Biochemist: Which surface of this bacterial transcriptional regulator does the antibody Fv cover?

The target is: MKARIGIASEELVRKYILDISGGKIKHVEGMPNIWFTSLTELSQVLTNDNIKLLNMLSHERSNSVVKLAEITDRSVEELSISIEKLTSKGFVRIEICGNEERLTAIYTSFEFLVGKELETIL

The starting Fv is: VH: QVQLQESGAGLVKPSETLSLTCGVAGGLGILLYYSWIRQPPGKGLEWIGEIASYGRINYNPSLKSRVTISVDTSKSQFSLKLSSVTAADTAVYYCARQEFLPGSSPNFVYWGQGTLVTVSS VL: DIQMTQSPSILSASVGDRVTITCRASQSIFTELAWYQQKPGKAPTLVIYDAFNLYSGVPSRFSGTESGTEFTLTISSLQPDDFATYYCQQKYDLPLTFGQGTKLEIK

Modelled complex:
Amino acid sequence: MKARIGIASEELVRKYILDISGGKIKHVEGMPNIWFTSLTELSQVLTNDNIKLLNMLSHERSNSVVKLAEITDRSVEELSISIEKLTSKGFVRIEICGNEERLTAIYTSFEFLVGKELETIL
Amino acid sequence: QVQLQESGAGLVKPSETLSLTCGVAGGLGILLYYSWIRQPPGKGLEWIGEIASYGRINYNPSLKSRVTISVDTSKSQFSLKLSSVTAADTAVYYCARQEFLPGSSPNFVYWGQGTLVTVSS
Amino acid sequence: DIQMTQSPSILSASVGDRVTITCRASQSIFTELAWYQQKPGKAPTLVIYDAFNLYSGVPSRFSGTESGTEFTLTISSLQPDDFATYYCQQKYDLPLTFGQGTKLEIK
Repeated sequence: MKARIGIASEELVRKYILDISGGKIKHVEGMPNIWFTSLTELSQVLTNDNIKLLNMLSHERSNSVVKLAEITDRSVEELSISIEKLTSKGFVRIEICGNEERLTAIYTSFEFLVGKELETIL
Repeated sequence: QVQLQESGAGLVKPSETLSLTCGVAGGLGILLYYSWIRQPPGKGLEWIGEIASYGRINYNPSLKSRVTISVDTSKSQFSLKLSSVTAADTAVYYCARQEFLPGSSPNFVYWGQGTLVTVSS
Repeated sequence: DIQMTQSPSILSASVGDRVTITCRASQSIFTELAWYQQKPGKAPTLVIYDAFNLYSGVPSRFSGTESGTEFTLTISSLQPDDFATYYCQQKYDLPLTFGQGTKLEIK
């Protein structure tokens, strides 16, 4: 599944979100579905390790933090922090049943929209 | 089904330690934050602090010198201790669980019913 | 600390009215704002998260908007169940902070 990632100033992202919620525009195919306000913010979330984690989640049968820690030889704490960042941006879905988590990668490949072309769409 | 329940003494003497426990029916989970929030009578809400299930803790700086939050995973409980209390610490104390909603950082989704703690001599 | 200032402190309205409650942040918080409803003697319940998103089970008459550092909660047609105190809360930076509340009363 491919994410369309928009990189735009905070004001443009807010305006877009407000226009969608207010009904001035509708989300259509081709518009970004995930937003970052800078390349610096993007690089802090879509690290090489986090992209590997997304690919692993799409192929593994058991997608709990404990299982991933075992497979990757990473601590539960380190993985939790990475998963939290990915989830807050919409790359991962956390499903909680009671106290058990199940992780799903929503996107494993990415298309980036930035600069003048993105401003035209907005 | 997730339910949170505060318990502890409702009356605490000045200069003593306020101690509360929150039981979490359904258990404590990974990728969840557990918080204490208080509300003085007739006033607004004040965040006291949070603990992640993996042990990371953040406190409100205004209370940090007097606050301890801890977790007991075997009992599905987390706790609050607030030392050296005064009348200003009289409030309804809530425990709450923060969850990641789609595309979002954590939000306070589940709250306990709250318990009034009165600080009085 | 990020201060959240709500207005008005008290809002009197009738069933069927359109009401708007305002919350101003002391600095930019992007869209990291939630709205909570609290009825007397009860814990708060989540209404809107990330400034615009309706929490599951919340009626569609609730909506949120943003302009710079000013956020609004709007109830398009007030129902009896909507009389309560409303709090905004920022989650952009620690410590997490709430507005002082807006009490929505029957006129």

Structural biologist: The heavy chain, HC, covers a patch of helix and strand around target V65, E84 and I94. The light chain, LC, lies along the target helix running from E10 to S21. Numbering is sequential along each chain. Every structure and binding effect we discuss is computed rather than measured.

Biochemist: What happens with HC G29T, L31W, Y33R and F100T together?

Structural biologist: Predicted affinity falls sharply. Originally, HC L31 nestles among target V65, I83 and I94, HC Y33 hydrogen bonds to target E84, and HC F100 rests against target T87. The mutant cannot be placed reliably, and no single substitution can be blamed. The starting Fv remains the working design.

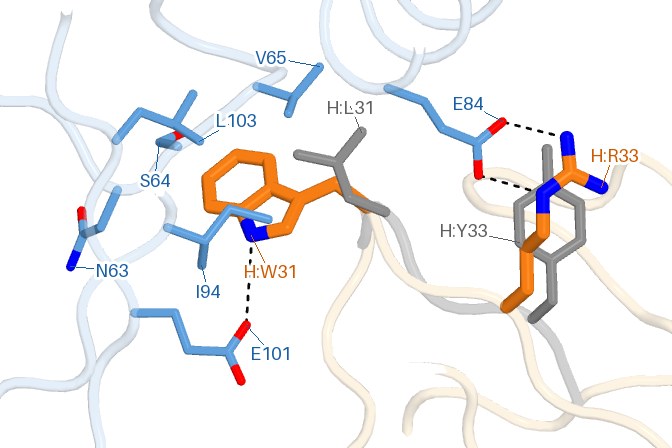
HC L31W and Y33R near target V65, E84 and I94, with old side chains gray, new ones orange and target residues blue. Each close-up shows one of several predicted models, with close polar atoms joined by dashes; the description keeps to bonds found in a majority of the models.

Biochemist: And HC I30Y with LC T31I?

Structural biologist: The pair is predicted to be beneficial and enters the working design. In CDR-H1, position 30 trades contact with target V65 and V76 for a backbone hydrogen bond to target E101. In CDR-L1, threonine only grazes target I17, whereas isoleucine leans on target R14. HC S53 also gains a hydrogen bond to target E84. Either substitution could be responsible.

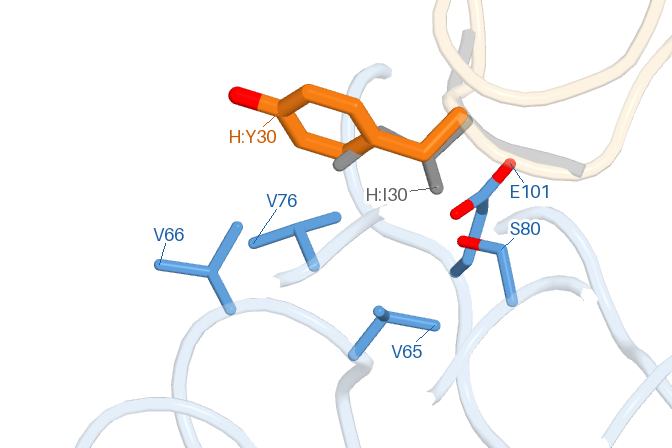
HC I30Y with target V65, V66, V76 and E101.

Biochemist: What about LC F30K and I31Q?

Structural biologist: They are strongly disfavored by the calculation. LC F30 lies across target E10, V13, R14 and T37, and LC I31 also meets R14. The mutant has no dependable binding geometry, perhaps because flexible polar side chains replace that nonpolar cover poorly.

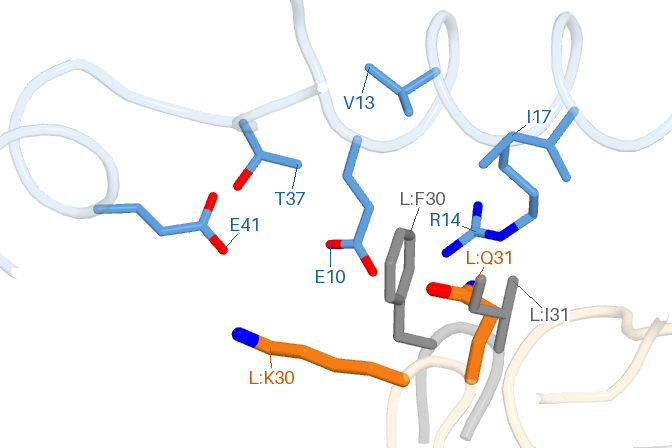
LC F30K and I31Q with target E10, V13, R14 and I17.

Biochemist: How does HC F100N fare alone?

Structural biologist: Predicted affinity decreases steeply. This CDR-H3 phenylalanine contacts target E84, T87 and I94, and with asparagine no convincing complex emerges. I infer that the present working design depends on the ring's packing.

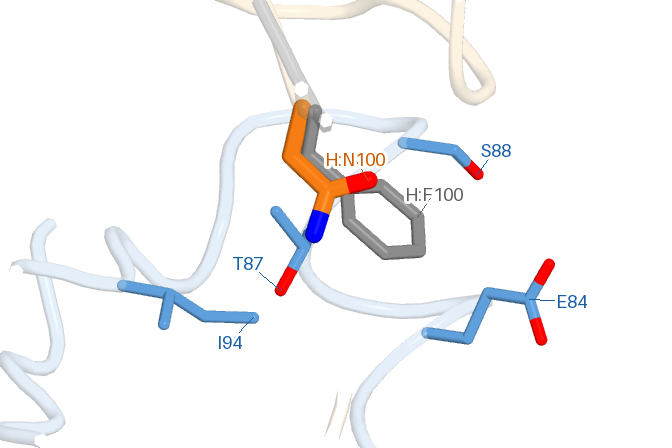
HC F100N with target E84, T87, S88 and I94.

Biochemist: What do HC G26A and G103Y do?

Structural biologist: They are predicted to be neutral and are not kept. HC position 26 skims target G98 either way. The CDR-H3 tyrosine reaches target I34 and G90 and hydrogen bonds to target Y107, where glycine offers only glancing contact nearby. LC T65 loses target L18, however, and the new contacts bring no net advantage.

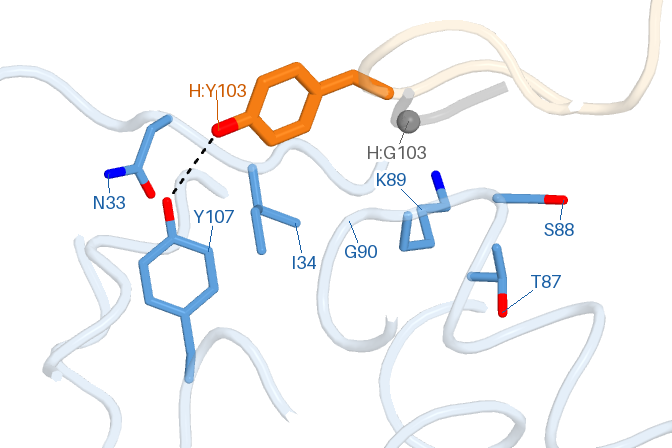
HC G103Y with target I34, G90 and Y107.

Biochemist: And LC F30L?

Structural biologist: It is predicted to diminish binding. Leucine merely brushes target E10 and R14, giving up the ring's contacts with target V13 and T37, while LC I31 loses target R14. Hydrophobicity alone seems insufficient, and a broad, flat ring probably covers this helix better.

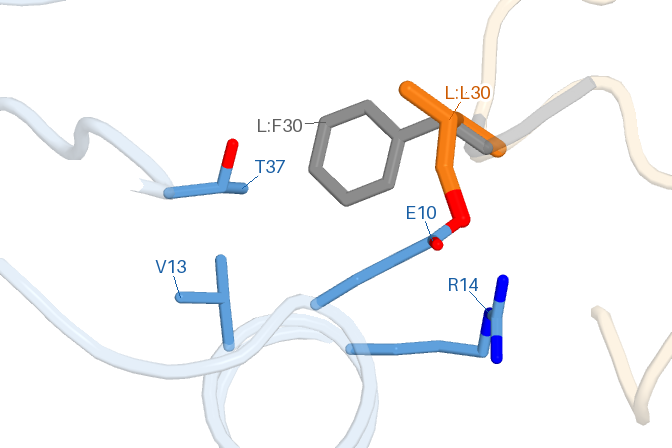
LC F30L with target E10, V13, R14 and T37.

Biochemist: What about LC F30N?

Structural biologist: That is predicted to be severely deleterious. Asparagine hydrogen bonds to target R14, but the phenylalanine's packing disappears. A polar bond apparently cannot replace it, plausibly because water already serves as a good partner for both groups.

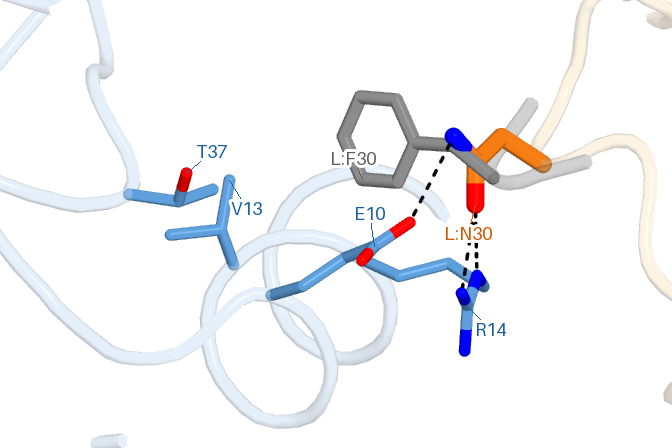
LC F30N with target E10, V13, R14 and T37.

Biochemist: How does HC Y33H compare?

Structural biologist: Predicted affinity rises, and histidine joins the working design. Like tyrosine, it sits against target E84 and hydrogen bonds to it. Nearby, HC S53 adds a backbone hydrogen bond to E84, HC R56 hydrogen bonds to target S80, and HC L31 exchanges target S80 for L103. The smaller ring may let neighboring residues settle while still satisfying the carboxylate.

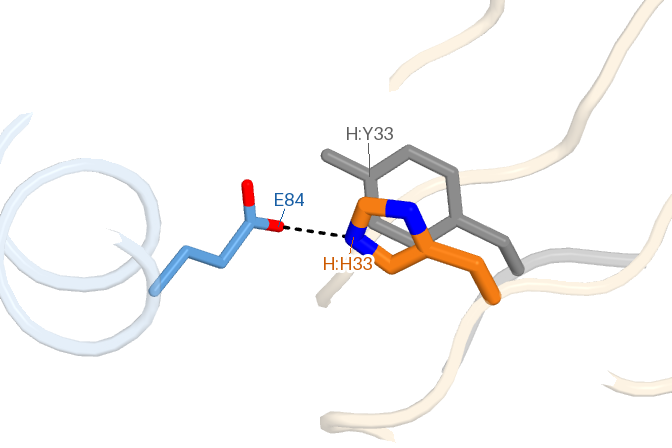
HC Y33H with target E84.

Biochemist: And HC I57T, in CDR-H2?

Structural biologist: Predicted affinity is essentially unchanged, so isoleucine stays. Neither residue engages the target consistently. Elsewhere, HC Y30 gains target V66 and V76 while HC S53 loses target E84, shifts that may offset each other.

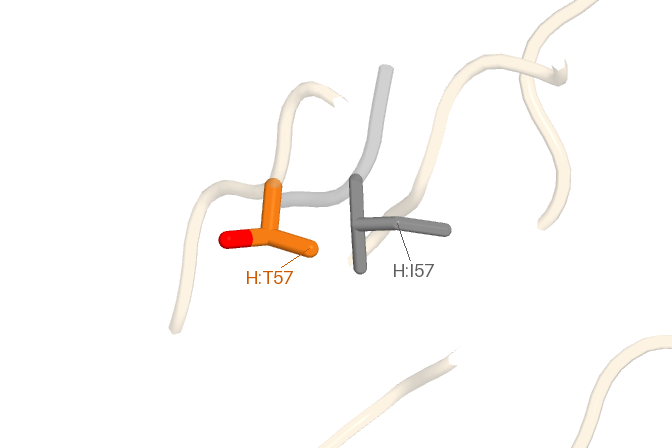
HC I57T, with no target residue close enough to draw.

Biochemist: What comes of HC L32V with LC E32D?

Structural biologist: This mutant is predicted to boost binding, and both substitutions carry forward. The HC valine retains leucine's contact with target I96, while neither LC acid has a lasting target partner. Target E101 gains a hydrogen bond from HC Y54 but loses backbone bonds with HC Y30 and L31. These contacts do not clearly explain the gain.

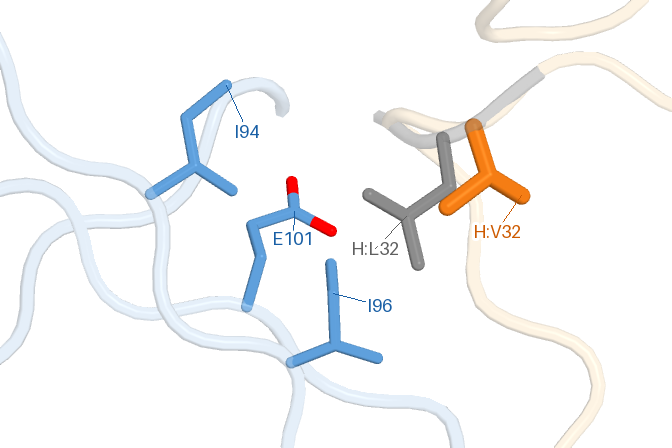
HC L32V with target I94, I96 and E101.

Biochemist: What about HC G55E, Q98R and V109L with LC A51V?

Structural biologist: Predicted affinity increases, making this the working design. In CDR-L2, valine reaches target L18, a hydrophobic contact that alanine lacks, and HC Y30 settles against target V65, V66 and V76. HC positions 98 and 109 make no persistent target contact before or after. HC E55 introduces a negative charge near target E77, which would ordinarily repel, so not every substitution necessarily helps.

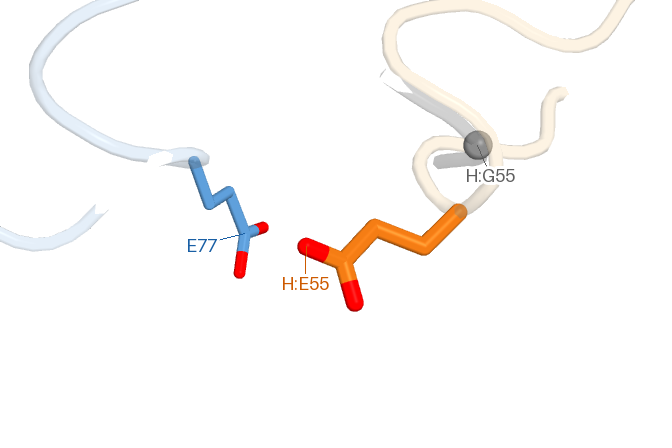
HC G55E with target E77.

Biochemist: And LC F30M with N53S?

Structural biologist: They are predicted to diminish binding greatly. LC F30 spans target E10, V13, R14 and I17, with a backbone hydrogen bond to R14, whereas methionine keeps only the packing against R14. LC position 53 loses a faint contact with target S21, and LC V51 loses target L18. The missing ring is the likelier cause, given the single substitutions at LC position 30.

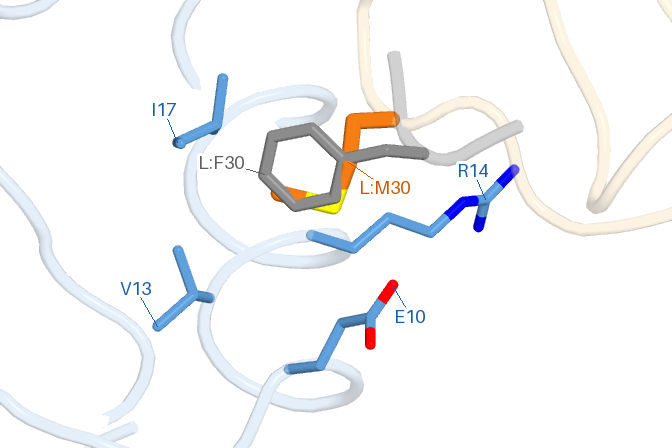
LC F30M with target E10, V13, R14 and I17.

Biochemist: How do HC L31V and LC Y92K fare?

Structural biologist: The calculation neither favors nor disfavors them, and neither is retained. The shorter valine gives up target V65 and S80 but keeps I83, I94 and the backbone bond to E101, which may suffice. In CDR-L3, lysine forfeits only a marginal contact with target E10.

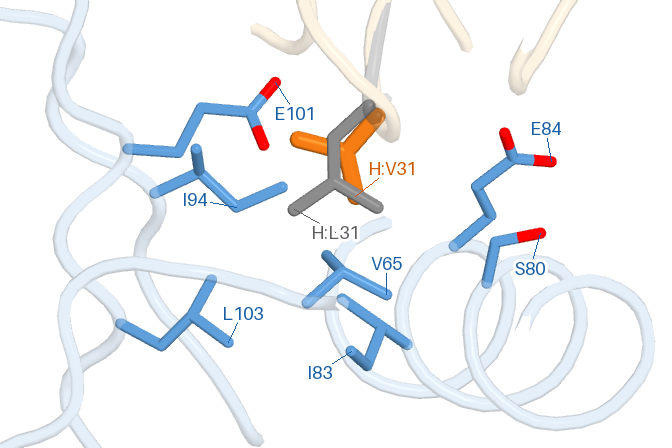
HC L31V with target V65, I83, I94 and E101.

Biochemist: What about HC L31F and E99F?

Structural biologist: Predicted affinity holds level, leaving the working design as it is. HC F31 keeps leucine's partners and adds target E84 and L103. HC F99 keeps glutamate's contact with target I96 and adds I94. This patch seems to accommodate extra bulk without rewarding it.

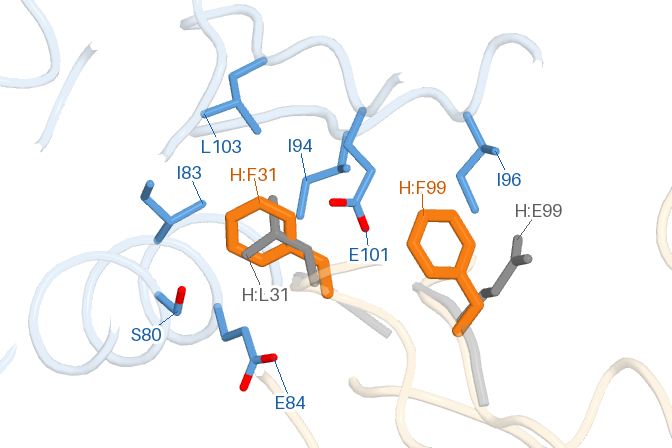
HC L31F and E99F with target I83, I94, I96 and L103.

Biochemist: And HC R56K with LC F52T?

Structural biologist: The combination is predicted to be neutral and is set aside. Lysine loses arginine's salt bridge to target E84 and its contacts with target E77 and I81. Threonine relinquishes target L18 but hydrogen bonds to target S21. That bond, and new contacts from HC Y54 to target E77 and S80, may compensate.

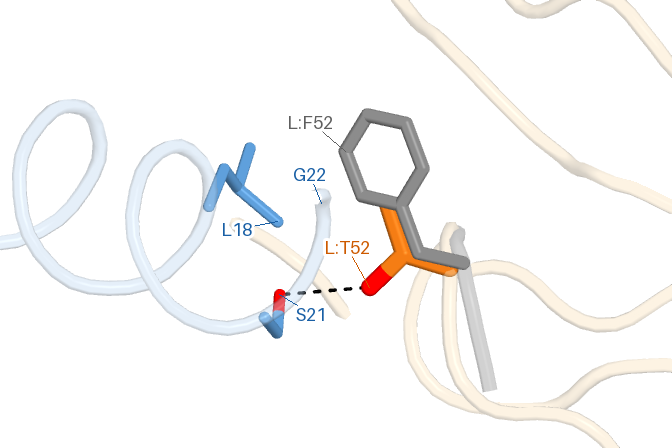
LC F52T with target L18, S21 and G22.

Biochemist: What happens when HC F100N accompanies LC F52Y?

Structural biologist: Predicted affinity stays about the same, and neither is adopted. The LC tyrosine covers target L18, S21 and G22 just as phenylalanine does. The HC asparagine loses target E84 and I94, keeps T87 and hydrogen bonds to S88, while HC P106 picks up E84. Given its earlier predicted penalty, HC F100N appears to depend on context, whether the intervening substitutions or LC F52Y.

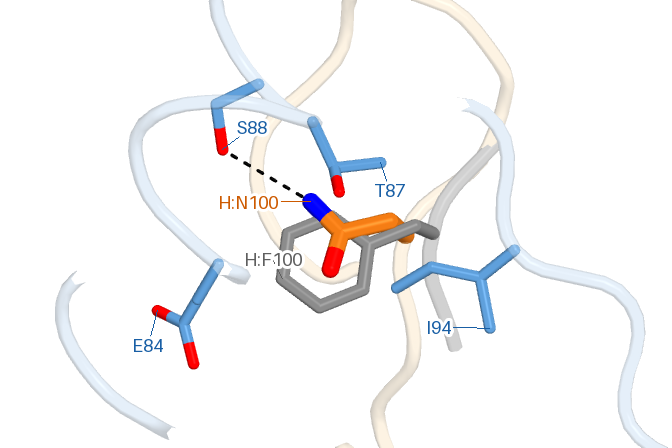
HC F100N with target E84, T87, S88 and I94.

Biochemist: And HC G29E with LC Y92Q?

Structural biologist: These are predicted to be neutral and are left out. Where glycine hardly reaches target E101, glutamate lies against target I96, N99 and E101, although repulsion from E101 may cancel the benefit. The LC glutamine drops tyrosine's slight contact with target E10.

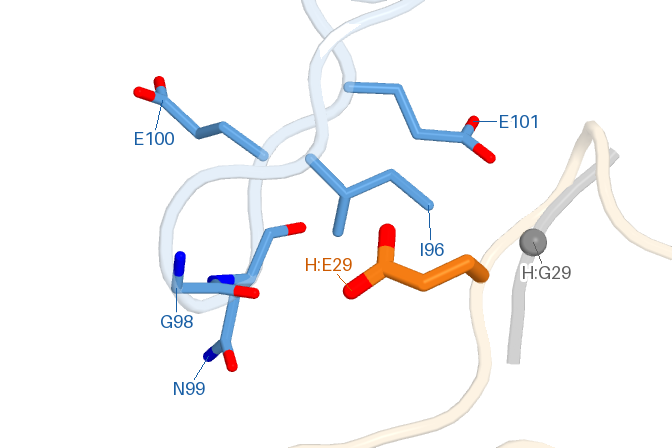
HC G29E with target I96, N99 and E101.

Biochemist: Which design comes out best overall?

Structural biologist: The one carrying HC I30Y, L32V, Y33H, G55E, Q98R and V109L, with LC T31I, E32D and A51V. The calculation strongly favors it over the start and models its interface confidently.

Its sequence is: VH: QVQLQESGAGLVKPSETLSLTCGVAGGLGYLVHYSWIRQPPGKGLEWIGEIASYERINYNPSLKSRVTISVDTSKSQFSLKLSSVTAADTAVYYCARREFLPGSSPNFLYWGQGTLVTVSS VL: DIQMTQSPSILSASVGDRVTITCRASQSIFIDLAWYQQKPGKAPTLVIYDVFNLYSGVPSRFSGTESGTEFTLTISSLQPDDFATYYCQQKYDLPLTFGQGTKLEIK

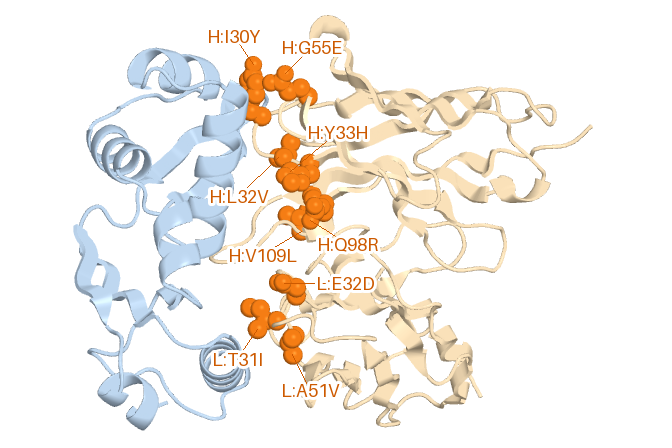
The whole final complex, with the target pale blue, the binder pale orange and side chains that differ from the start as orange spheres.

Biochemist: So what does this target want from a binder?

Structural biologist: Most clearly, the predictions favor phenylalanine at LC position 30, spread over target E10, V13, R14 and I17. Beside it, nonpolar LC I31 and V51 cover target L18, and LC E66 forms a salt bridge with target R14. LC position 52 accepts threonine or tyrosine in the combinations examined.

On the other patch, they favor histidine over tyrosine at HC position 33 as a hydrogen bond partner for target E84. HC Y30 covers target V65, V66 and V76, and a hydrophobic HC residue 31 meets target I83 and I94, with valine, leucine and phenylalanine all accommodated. Phenylalanine is the safer choice at HC position 100, against target T87 and I94.

The predictions argue against aliphatic or polar replacements for LC F30, and against changing HC positions 29, 31, 33 and 100 together to threonine, tryptophan, arginine and threonine. They favor preserving this central packing, and give no clear reward for simply adding bulk around it.